# Fitting a minibinder to an ABM domain

A surface that mixes acidic side chains, hydrophobic patches and exposed backbone sets a binder an awkward problem. It must cover the greasy parts while offering partners to any polar groups it cuts off from water. Our target, an ABM domain-containing protein from Streptomyces, spreads such a site across helix, loop and strand.

The target sequence is: MPILAYHHSPDWTQELYQATIDQVIPDPDNLPSGMIAHYAAPLEGGGWQVVDVWESAEHHDRFLRERVIPAAQELNAPPFETEMTELYNSLIA

The 63-residue starting minibinder is: GIEVILQYELEKKSKKELIALIEEKGKEYPEFLEAYNAKKAKGEPTKNELANVVWVTSQKLAQ

Predicted complex (target, then binder):
């Protein structure tokens, strides 16, 4: 079941996001298994937000557990919130 | 310390089970209850908000 995952934090910066993504997706032409889409942008007033689409919650969990959490711990990153929901529809150019 | 508790694991739980988990973890780590009470002050928490109490607090406390 494909999912939509929304990650956000008022305490993440562009610099922290970039350092994290460089570690967890070092080759943007070779996305992690099951990642369908990744979008990242600043929050108005400060902070960072990410929207991911994954083939399954299991693929998403594996990416977080194996790559994101270790990278965030190494970088001493502040926490972020995550909302997950089943994907209803996807329209991509 | 405490290990990070992933959102995927928490999505399988009901609101009642998440509140029980928060209260149980809060016995040793009061930060769970503090985060829960902060969410409650803004209205009845949704299931996703309760899961985030656990997910966010575990990130803060993990090494």
């Amino acid at each position: 079941m494909p999912i939509l995952a929304y990650h956000h934090s008022p305490d993440w910066t562009q610099e922290l996001y970039q350092a994290t993504i460089d570690q967890v997706i070092p080759d943007p032409d070779n996305l992690p298994s099951g990642m369908i889409a990744h979008y990242a942008a600043p929050l108005e007033g400060g902070g960072w937000q990410v929207v991911d689409v994954w083939e399954s919650a299991e693929h998403h969990d594996r990416f977080l557990r194996e790559r994101v959490i270790p990278a965030a711990q190494e970088l001493n990153a502040p926490p972020f919130e995550t909302e997950m929901t089943e994907l209803y529809n996807s329209l991509i150019a | 310390g405490i290990e990070v508790i992933l959102q995927y694991e928490l999505e399988k739980k009901s609101k009642k089970e998440l509140i029980a988990l928060i209260e149980e973890k809060g016995k040793e780590y009061p930060e769970f209850l503090e985060a829960y009470n902060a969410k409650k002050a803004k209205g009845e928490p949704t299931k996703n908000e309760l899961a985030n109490v656990v997910w966010v607090t575990s990130q803060k406390l993990a090494q």

All structures and binding effects here are computed, so treat them as plausible estimates rather than measurements.

In the starting model, the binder's first helix and the loop before it lie mainly against the target's helical stretch from Ala57 to Ile69. Its fourth helix follows the target's loop and strand from Pro79 to Glu83. Every swap is in the binder, and each step is built on, and compared with, the best design so far.

## 1. Val56Ile + Gln59Trp

Taken together, Val56Ile + Gln59Trp appear neutral for predicted binding. In the fourth helix, Ile56 touches target Pro79 and Glu81, just as valine does. Trp59 covers more of the target loop but gives up glutamine's hydrogen bond to the backbone of target Phe80. Extra packing may offset lost polar contacts, and neither swap is kept.

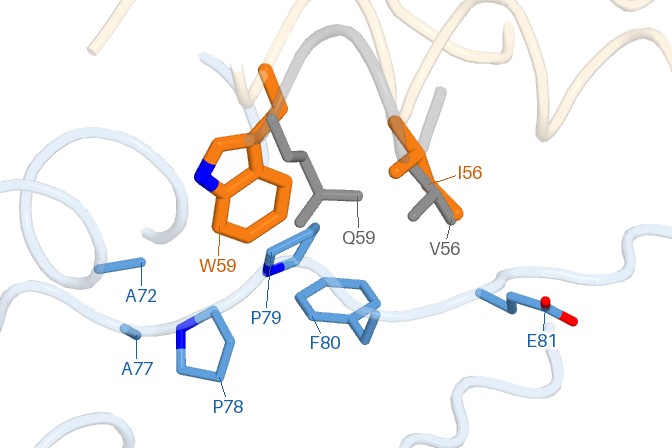
Val56Ile + Gln59Trp near target Pro79, Phe80 and Glu81, with old side chains in gray, new ones in orange and target residues in blue. The close-ups each come from a single predicted structure, whose polar contacts are dashed; a bond that most other predictions lack is treated as absent in the text.

## 2. Asn52Glu

Asn52Glu probably impairs binding, according to the prediction. From the fourth helix, Asn52 hydrogen-bonds to target Glu83 and the backbone of Thr82, while resting against Glu81. The glutamate variant cannot be placed reliably, plausibly because it brings a negative charge between two target acids. Asn52 stays.

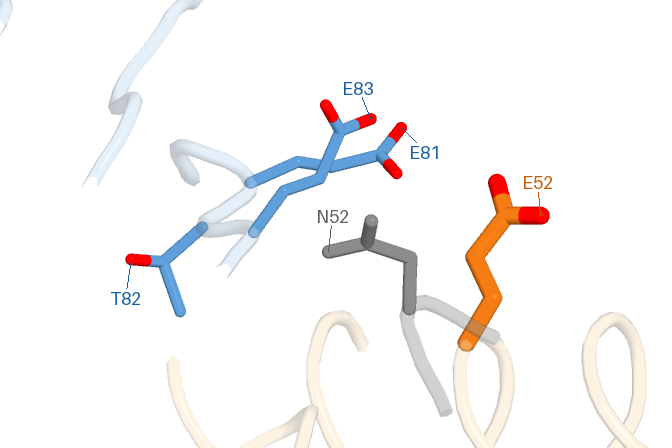
Asn52Glu beside target Glu81, Thr82 and Glu83.

## 3. Glu9Leu

As far as modelled binding goes, Glu9Leu is detrimental. Glu9, in the first helix, sits near the like charge of target Asp61 but forms a salt bridge with target Arg65. With leucine, the binder's placement becomes uncertain, suggesting that the bridge is worth more than relief from repulsion. Glu9 stays.

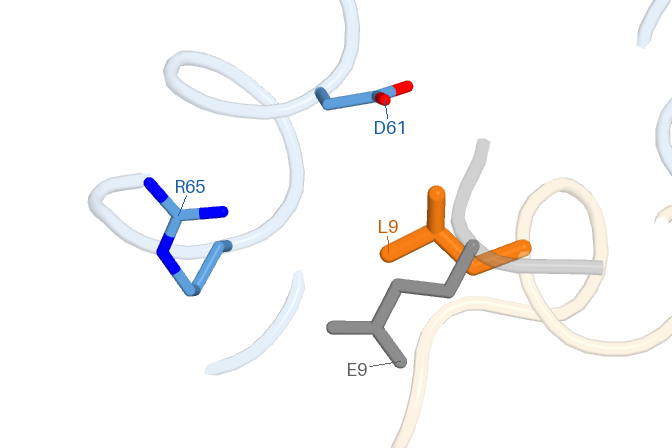
Glu9Leu beside target Asp61 and Arg65.

## 4. Trp55Lys

Once Trp55Lys is in the sequence, affinity is expected to be much lower. Trp55 reaches from the fourth helix to target Ile69, Phe80, Glu81 and Thr82, supplying both packing and hydrogen bonds. Lysine yields no dependable complex and is dropped. A flexible, charged chain is probably a poor substitute for a broad ring on this partly hydrophobic patch.

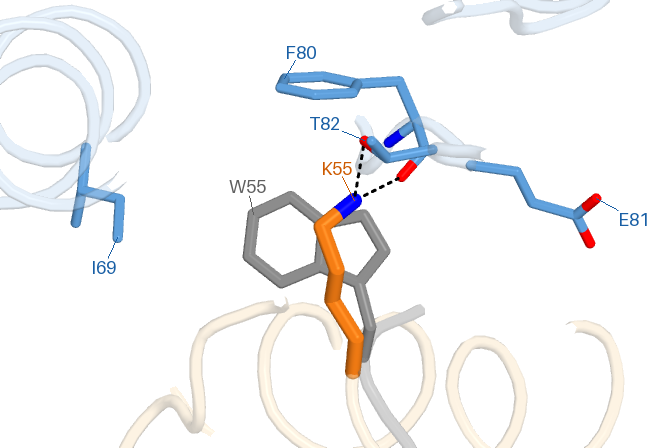
Trp55Lys among target Ile69, Phe80, Glu81 and Thr82.

## 5. Trp55Phe + Gln63Val

As a pair, Trp55Phe + Gln63Val appear to favor binding in the model. Phe55 loses tryptophan's hydrogen bonds and its contact with target Ile69, but still lies against target Phe80, Glu81 and Thr82. Binder Gln59 now also leans on target Phe80. At the binder's end, Gln63 only grazes target Gln73, and valine finds no lasting partner. The smaller ring may seat more easily, though neither swap is isolated. Both carry forward.

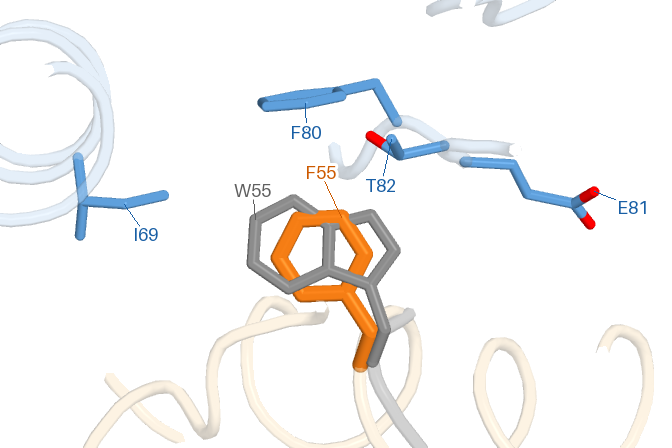
Trp55Phe among target Ile69, Phe80, Glu81 and Thr82.

## 6. Tyr8Ala

Tyr8Ala probably makes no difference to computed binding. In the first helix, tyrosine touches target Ala57, Glu58 and Asp61, hydrogen-bonding to Glu58. Alanine lets go of Glu58, while binder positions 7 and 8 gain backbone hydrogen bonds to target Asp61. The trade looks even, and the swap is not adopted here.

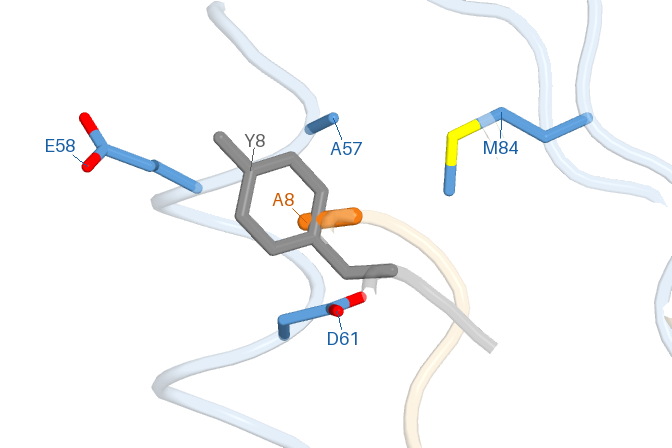
Tyr8Ala beside target Ala57, Glu58 and Asp61.

## 7. Gln7Pro

For predicted binding, Gln7Pro is beneficial. Glutamine's hydrogen bond to the backbone of target Thr82 disappears, but proline keeps touching that residue and adds target Leu64 and Met84. Its nonpolar ring suits those neighbors and may also steady the start of the first helix. Pro7 joins the best design so far.

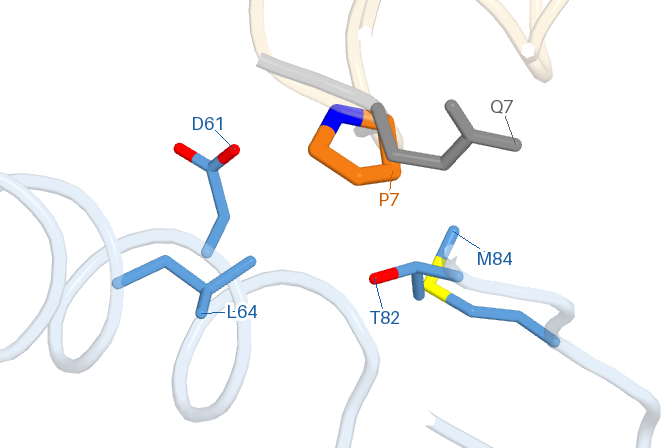
Gln7Pro near target Leu64, Thr82 and Met84.

## 8. Tyr8Ala alongside Pro7

Once Tyr8Ala is in this sequence, predicted affinity is much higher. Alanine retains tyrosine's contacts with target Ala57 and Asp61 and adds a backbone hydrogen bond to Asp61. That bond also forms in step 6, so it seems insufficient to explain the gain. This time, binder Pro7 also reaches target His60, and binder Phe55 reaches target Leu64. With proline next door, removing the bulky ring may let both helices settle closer. Ala8 is kept, a reminder that a swap's value depends on its neighbors.

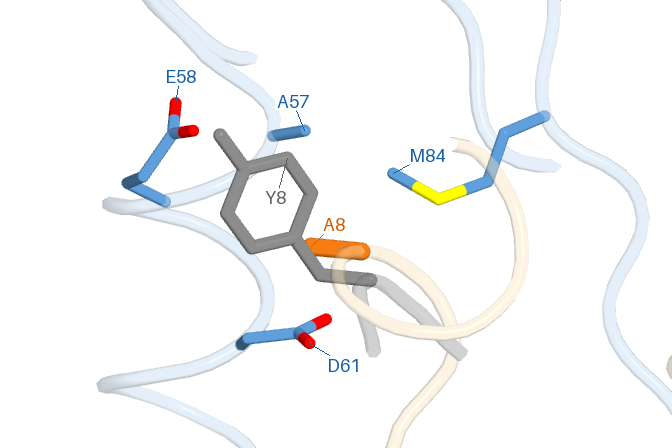
Tyr8Ala near target Ala57, Glu58, Asp61 and Met84.

## 9. Phe55His

Taken on its own, Phe55His appears to disfavor modelled binding. Phenylalanine spans target Leu64, Phe80, Glu81 and Thr82, whereas histidine holds only Thr82, albeit with a hydrogen bond. Binder Pro7 also loses target Leu64, and contacts with target Glu83 fall away. The smaller, polar ring apparently fills this patch less well, so Phe55 stays.

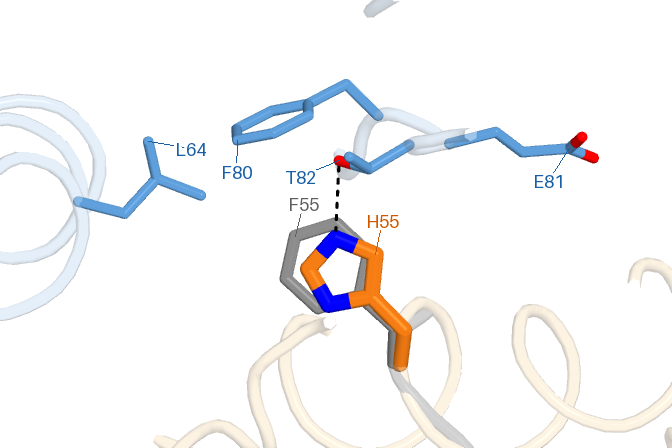
Phe55His among target Leu64, Phe80, Glu81 and Thr82.

## 10. Leu6Asp + Glu11Gln + Phe55Trp + Gln59Phe

Leu6Asp + Glu11Gln + Phe55Trp + Gln59Phe is predicted to impair binding severely. No trustworthy arrangement emerges, so only the old contacts offer clues. Binder Leu6 lies against target Asp61, Leu64 and Arg65, where aspartate would replace hydrophobic packing with a charge next to an acid. Phenylalanine cannot reproduce binder Gln59's hydrogen bond to the target backbone. The other swaps alter the side chains facing target Met84 and the patch around Phe80. The blame cannot be divided, and all are dropped.

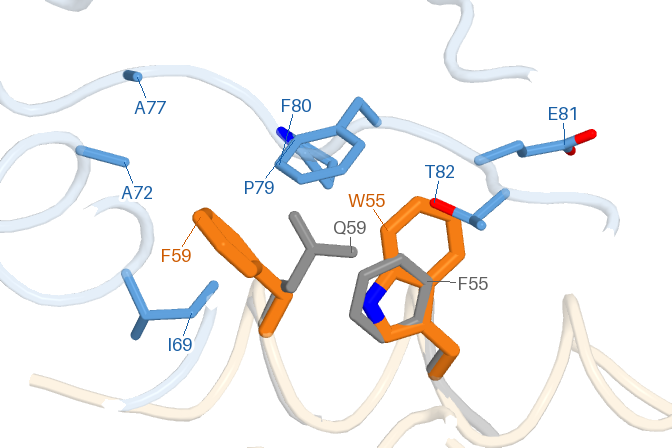
Phe55Trp + Gln59Phe, laid onto the earlier design's pose, near target Ile69, Pro79, Phe80 and Thr82.

## 11. Val4Ile + Ala8Phe

As far as computed binding goes, Val4Ile + Ala8Phe is strongly detrimental. Ile4 preserves the opening loop's contact with target Ile69. Phe8 keeps alanine's contacts and adds target Glu58 and Met84. Elsewhere, however, binder Phe55 loses target Leu64 and Glu81, and binder Asn52 loses its hydrogen bond to target Glu83. Bulk at position 8 may lever the fourth helix away, although Ile4 could contribute. Neither is kept.

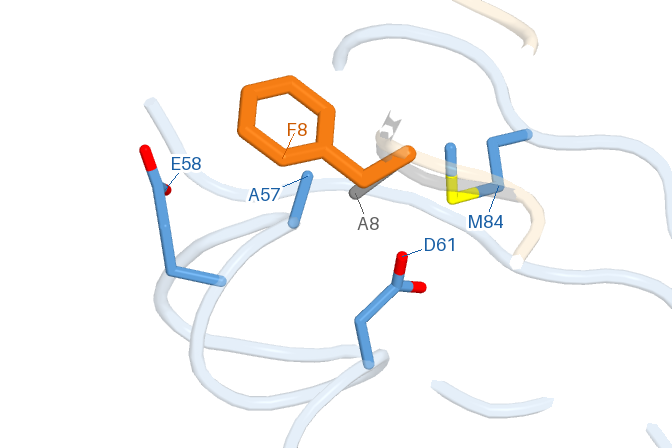
Ala8Phe beside target Ala57, Glu58, Asp61 and Met84.

## 12. Glu11Gln + Lys40Leu + Ala51Gln + Lys60Arg

With Glu11Gln + Lys40Leu + Ala51Gln + Lys60Arg in place, expected affinity is about unchanged. Gln11, in the first helix, still touches target Met84 and adds a hydrogen bond to its backbone. Arg60 rests on target Pro79 as lysine does, and binder positions 40 and 51 have no stable target partner before or after. The extra bond brings no evident net gain, and the set is left behind.

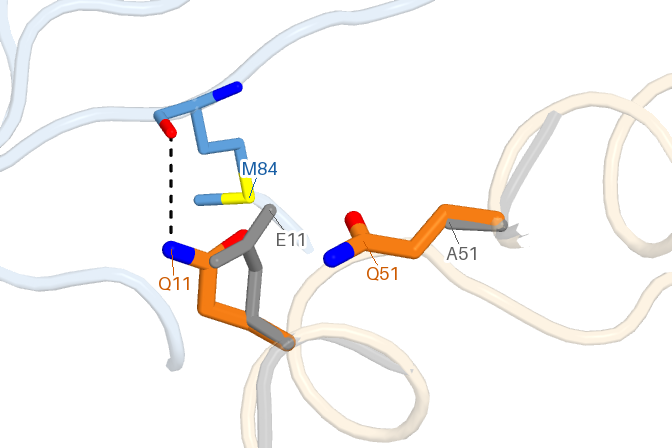
Glu11Gln + Ala51Gln shown with target Met84.

## 13. Glu11Asn + Lys25Leu + Asn48Gln + Val63Gln

Taken together, Glu11Asn + Lys25Leu + Asn48Gln + Val63Gln appear to favor predicted binding. Gln48, in the fourth helix, stays against target Glu83 and gains a hydrogen bond to the backbone of target Met84. The restored Gln63 bonds to the backbone of target Ala77, where valine merely brushes target Gln73. Asn11 maintains contact with target Met84, while position 25, in the second helix, makes no steady contact either way. The new bonds are a plausible explanation, and the whole set carries forward.

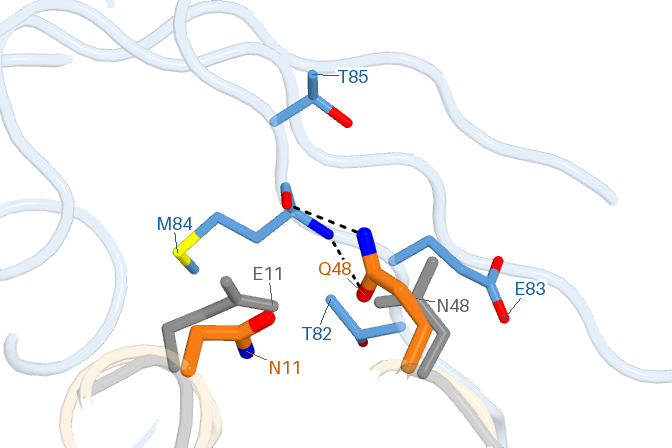
Asn48Gln + Glu11Asn along target Thr82, Glu83, Met84 and Thr85.

## 14. Gln48Asn

Gln48Asn probably leaves modelled binding much the same. The shorter amide still touches target Glu83 but loses the hydrogen bond to target Met84. That bond alone is therefore unlikely to account for the previous gain. The best design so far retains Gln48.

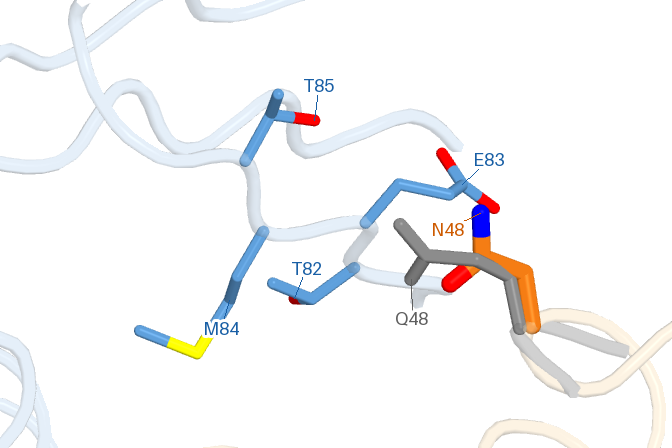
Gln48Asn beside target Glu83 and Met84.

## 15. Ala8Arg + Asn52Gln + Phe55Gln + Gln59Met

For predicted binding, Ala8Arg + Asn52Gln + Phe55Gln + Gln59Met is highly detrimental, leaving no convincing complex. Arginine puts bulk where alanine fits against target Ala57 and Asp61. Gln52 lengthens an amide already bonded to the target strand, Gln55 removes the ring against target Leu64 and Phe80, and Met59 forfeits the bond to the backbone of target Phe80. Any of these could hurt, and none is retained.

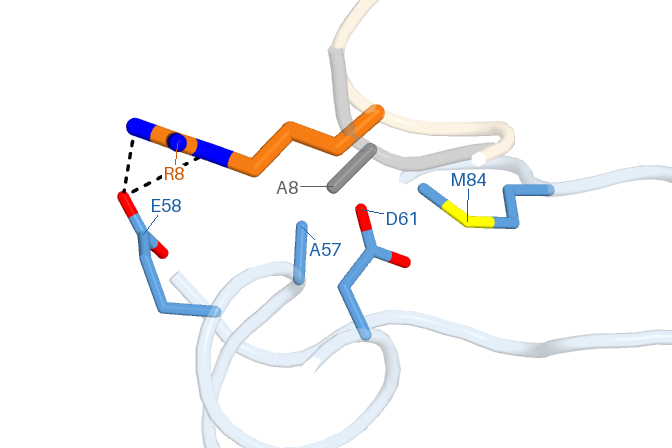
Ala8Arg beside target Ala57, Glu58 and Asp61.

## 16. Lys39Ala

Once Lys39Ala is in the sequence, computed affinity is essentially unchanged. Lys39, in the third helix, forms a salt bridge with target Glu81 in the starting design but by now hardly reaches it. Alanine makes no lasting contact, so there seems little to lose or gain. Lys39 stays.

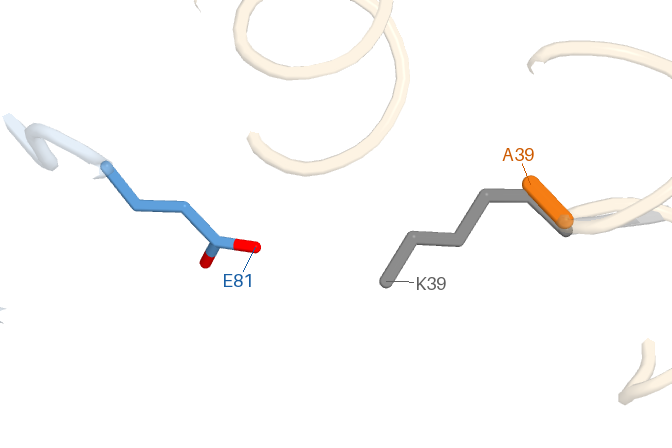
Lys39Ala shown with target Glu81.

## What this target wants

The best design overall comes from step 13, and its predicted binding is far better than that of the start. It carries Gln7Pro + Tyr8Ala + Glu11Asn + Lys25Leu + Asn48Gln + Trp55Phe.

Its sequence is: GIEVILPAELNKKSKKELIALIEELGKEYPEFLEAYNAKKAKGEPTKQELANVVFVTSQKLAQ

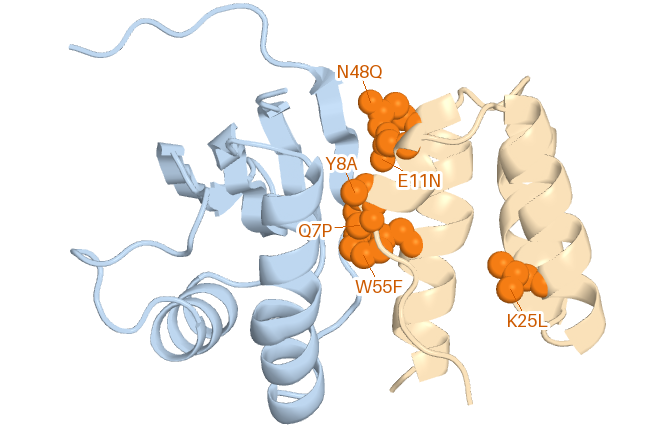
The final complex, with the target in pale blue, the binder in pale orange and side chains that differ from the start as orange spheres.

Against the target's helical stretch, the predictions favor a compact start to the binder's first helix. Pro7 meets target His60, Leu64 and Thr82, while a small Ala8 sits close enough for a backbone hydrogen bond to target Asp61. Binder Val4 and Leu6 add hydrophobic packing, and binder Lys12 pairs with target Glu58, though these three are never varied alone.

Along the target's strand and loop, the predictions favor a hydrophobic aromatic ring flanked by neutral amides. Binder Phe55 covers target Leu64, Phe80 and Thr82, while binder Asn52, Gln59 and Gln63 hydrogen-bond to the target backbone. Binder positions 39 and 48 tolerate the alternatives tried, as do 56, 59 and 60 in certain combinations.

The models argue against lysine or histidine at binder position 55, an acid at 52, leucine in place of Glu9, and a bulky residue at 8 once Pro7 is present. They appear to reward a close fit of both helices at once more than extra contacts at any one position.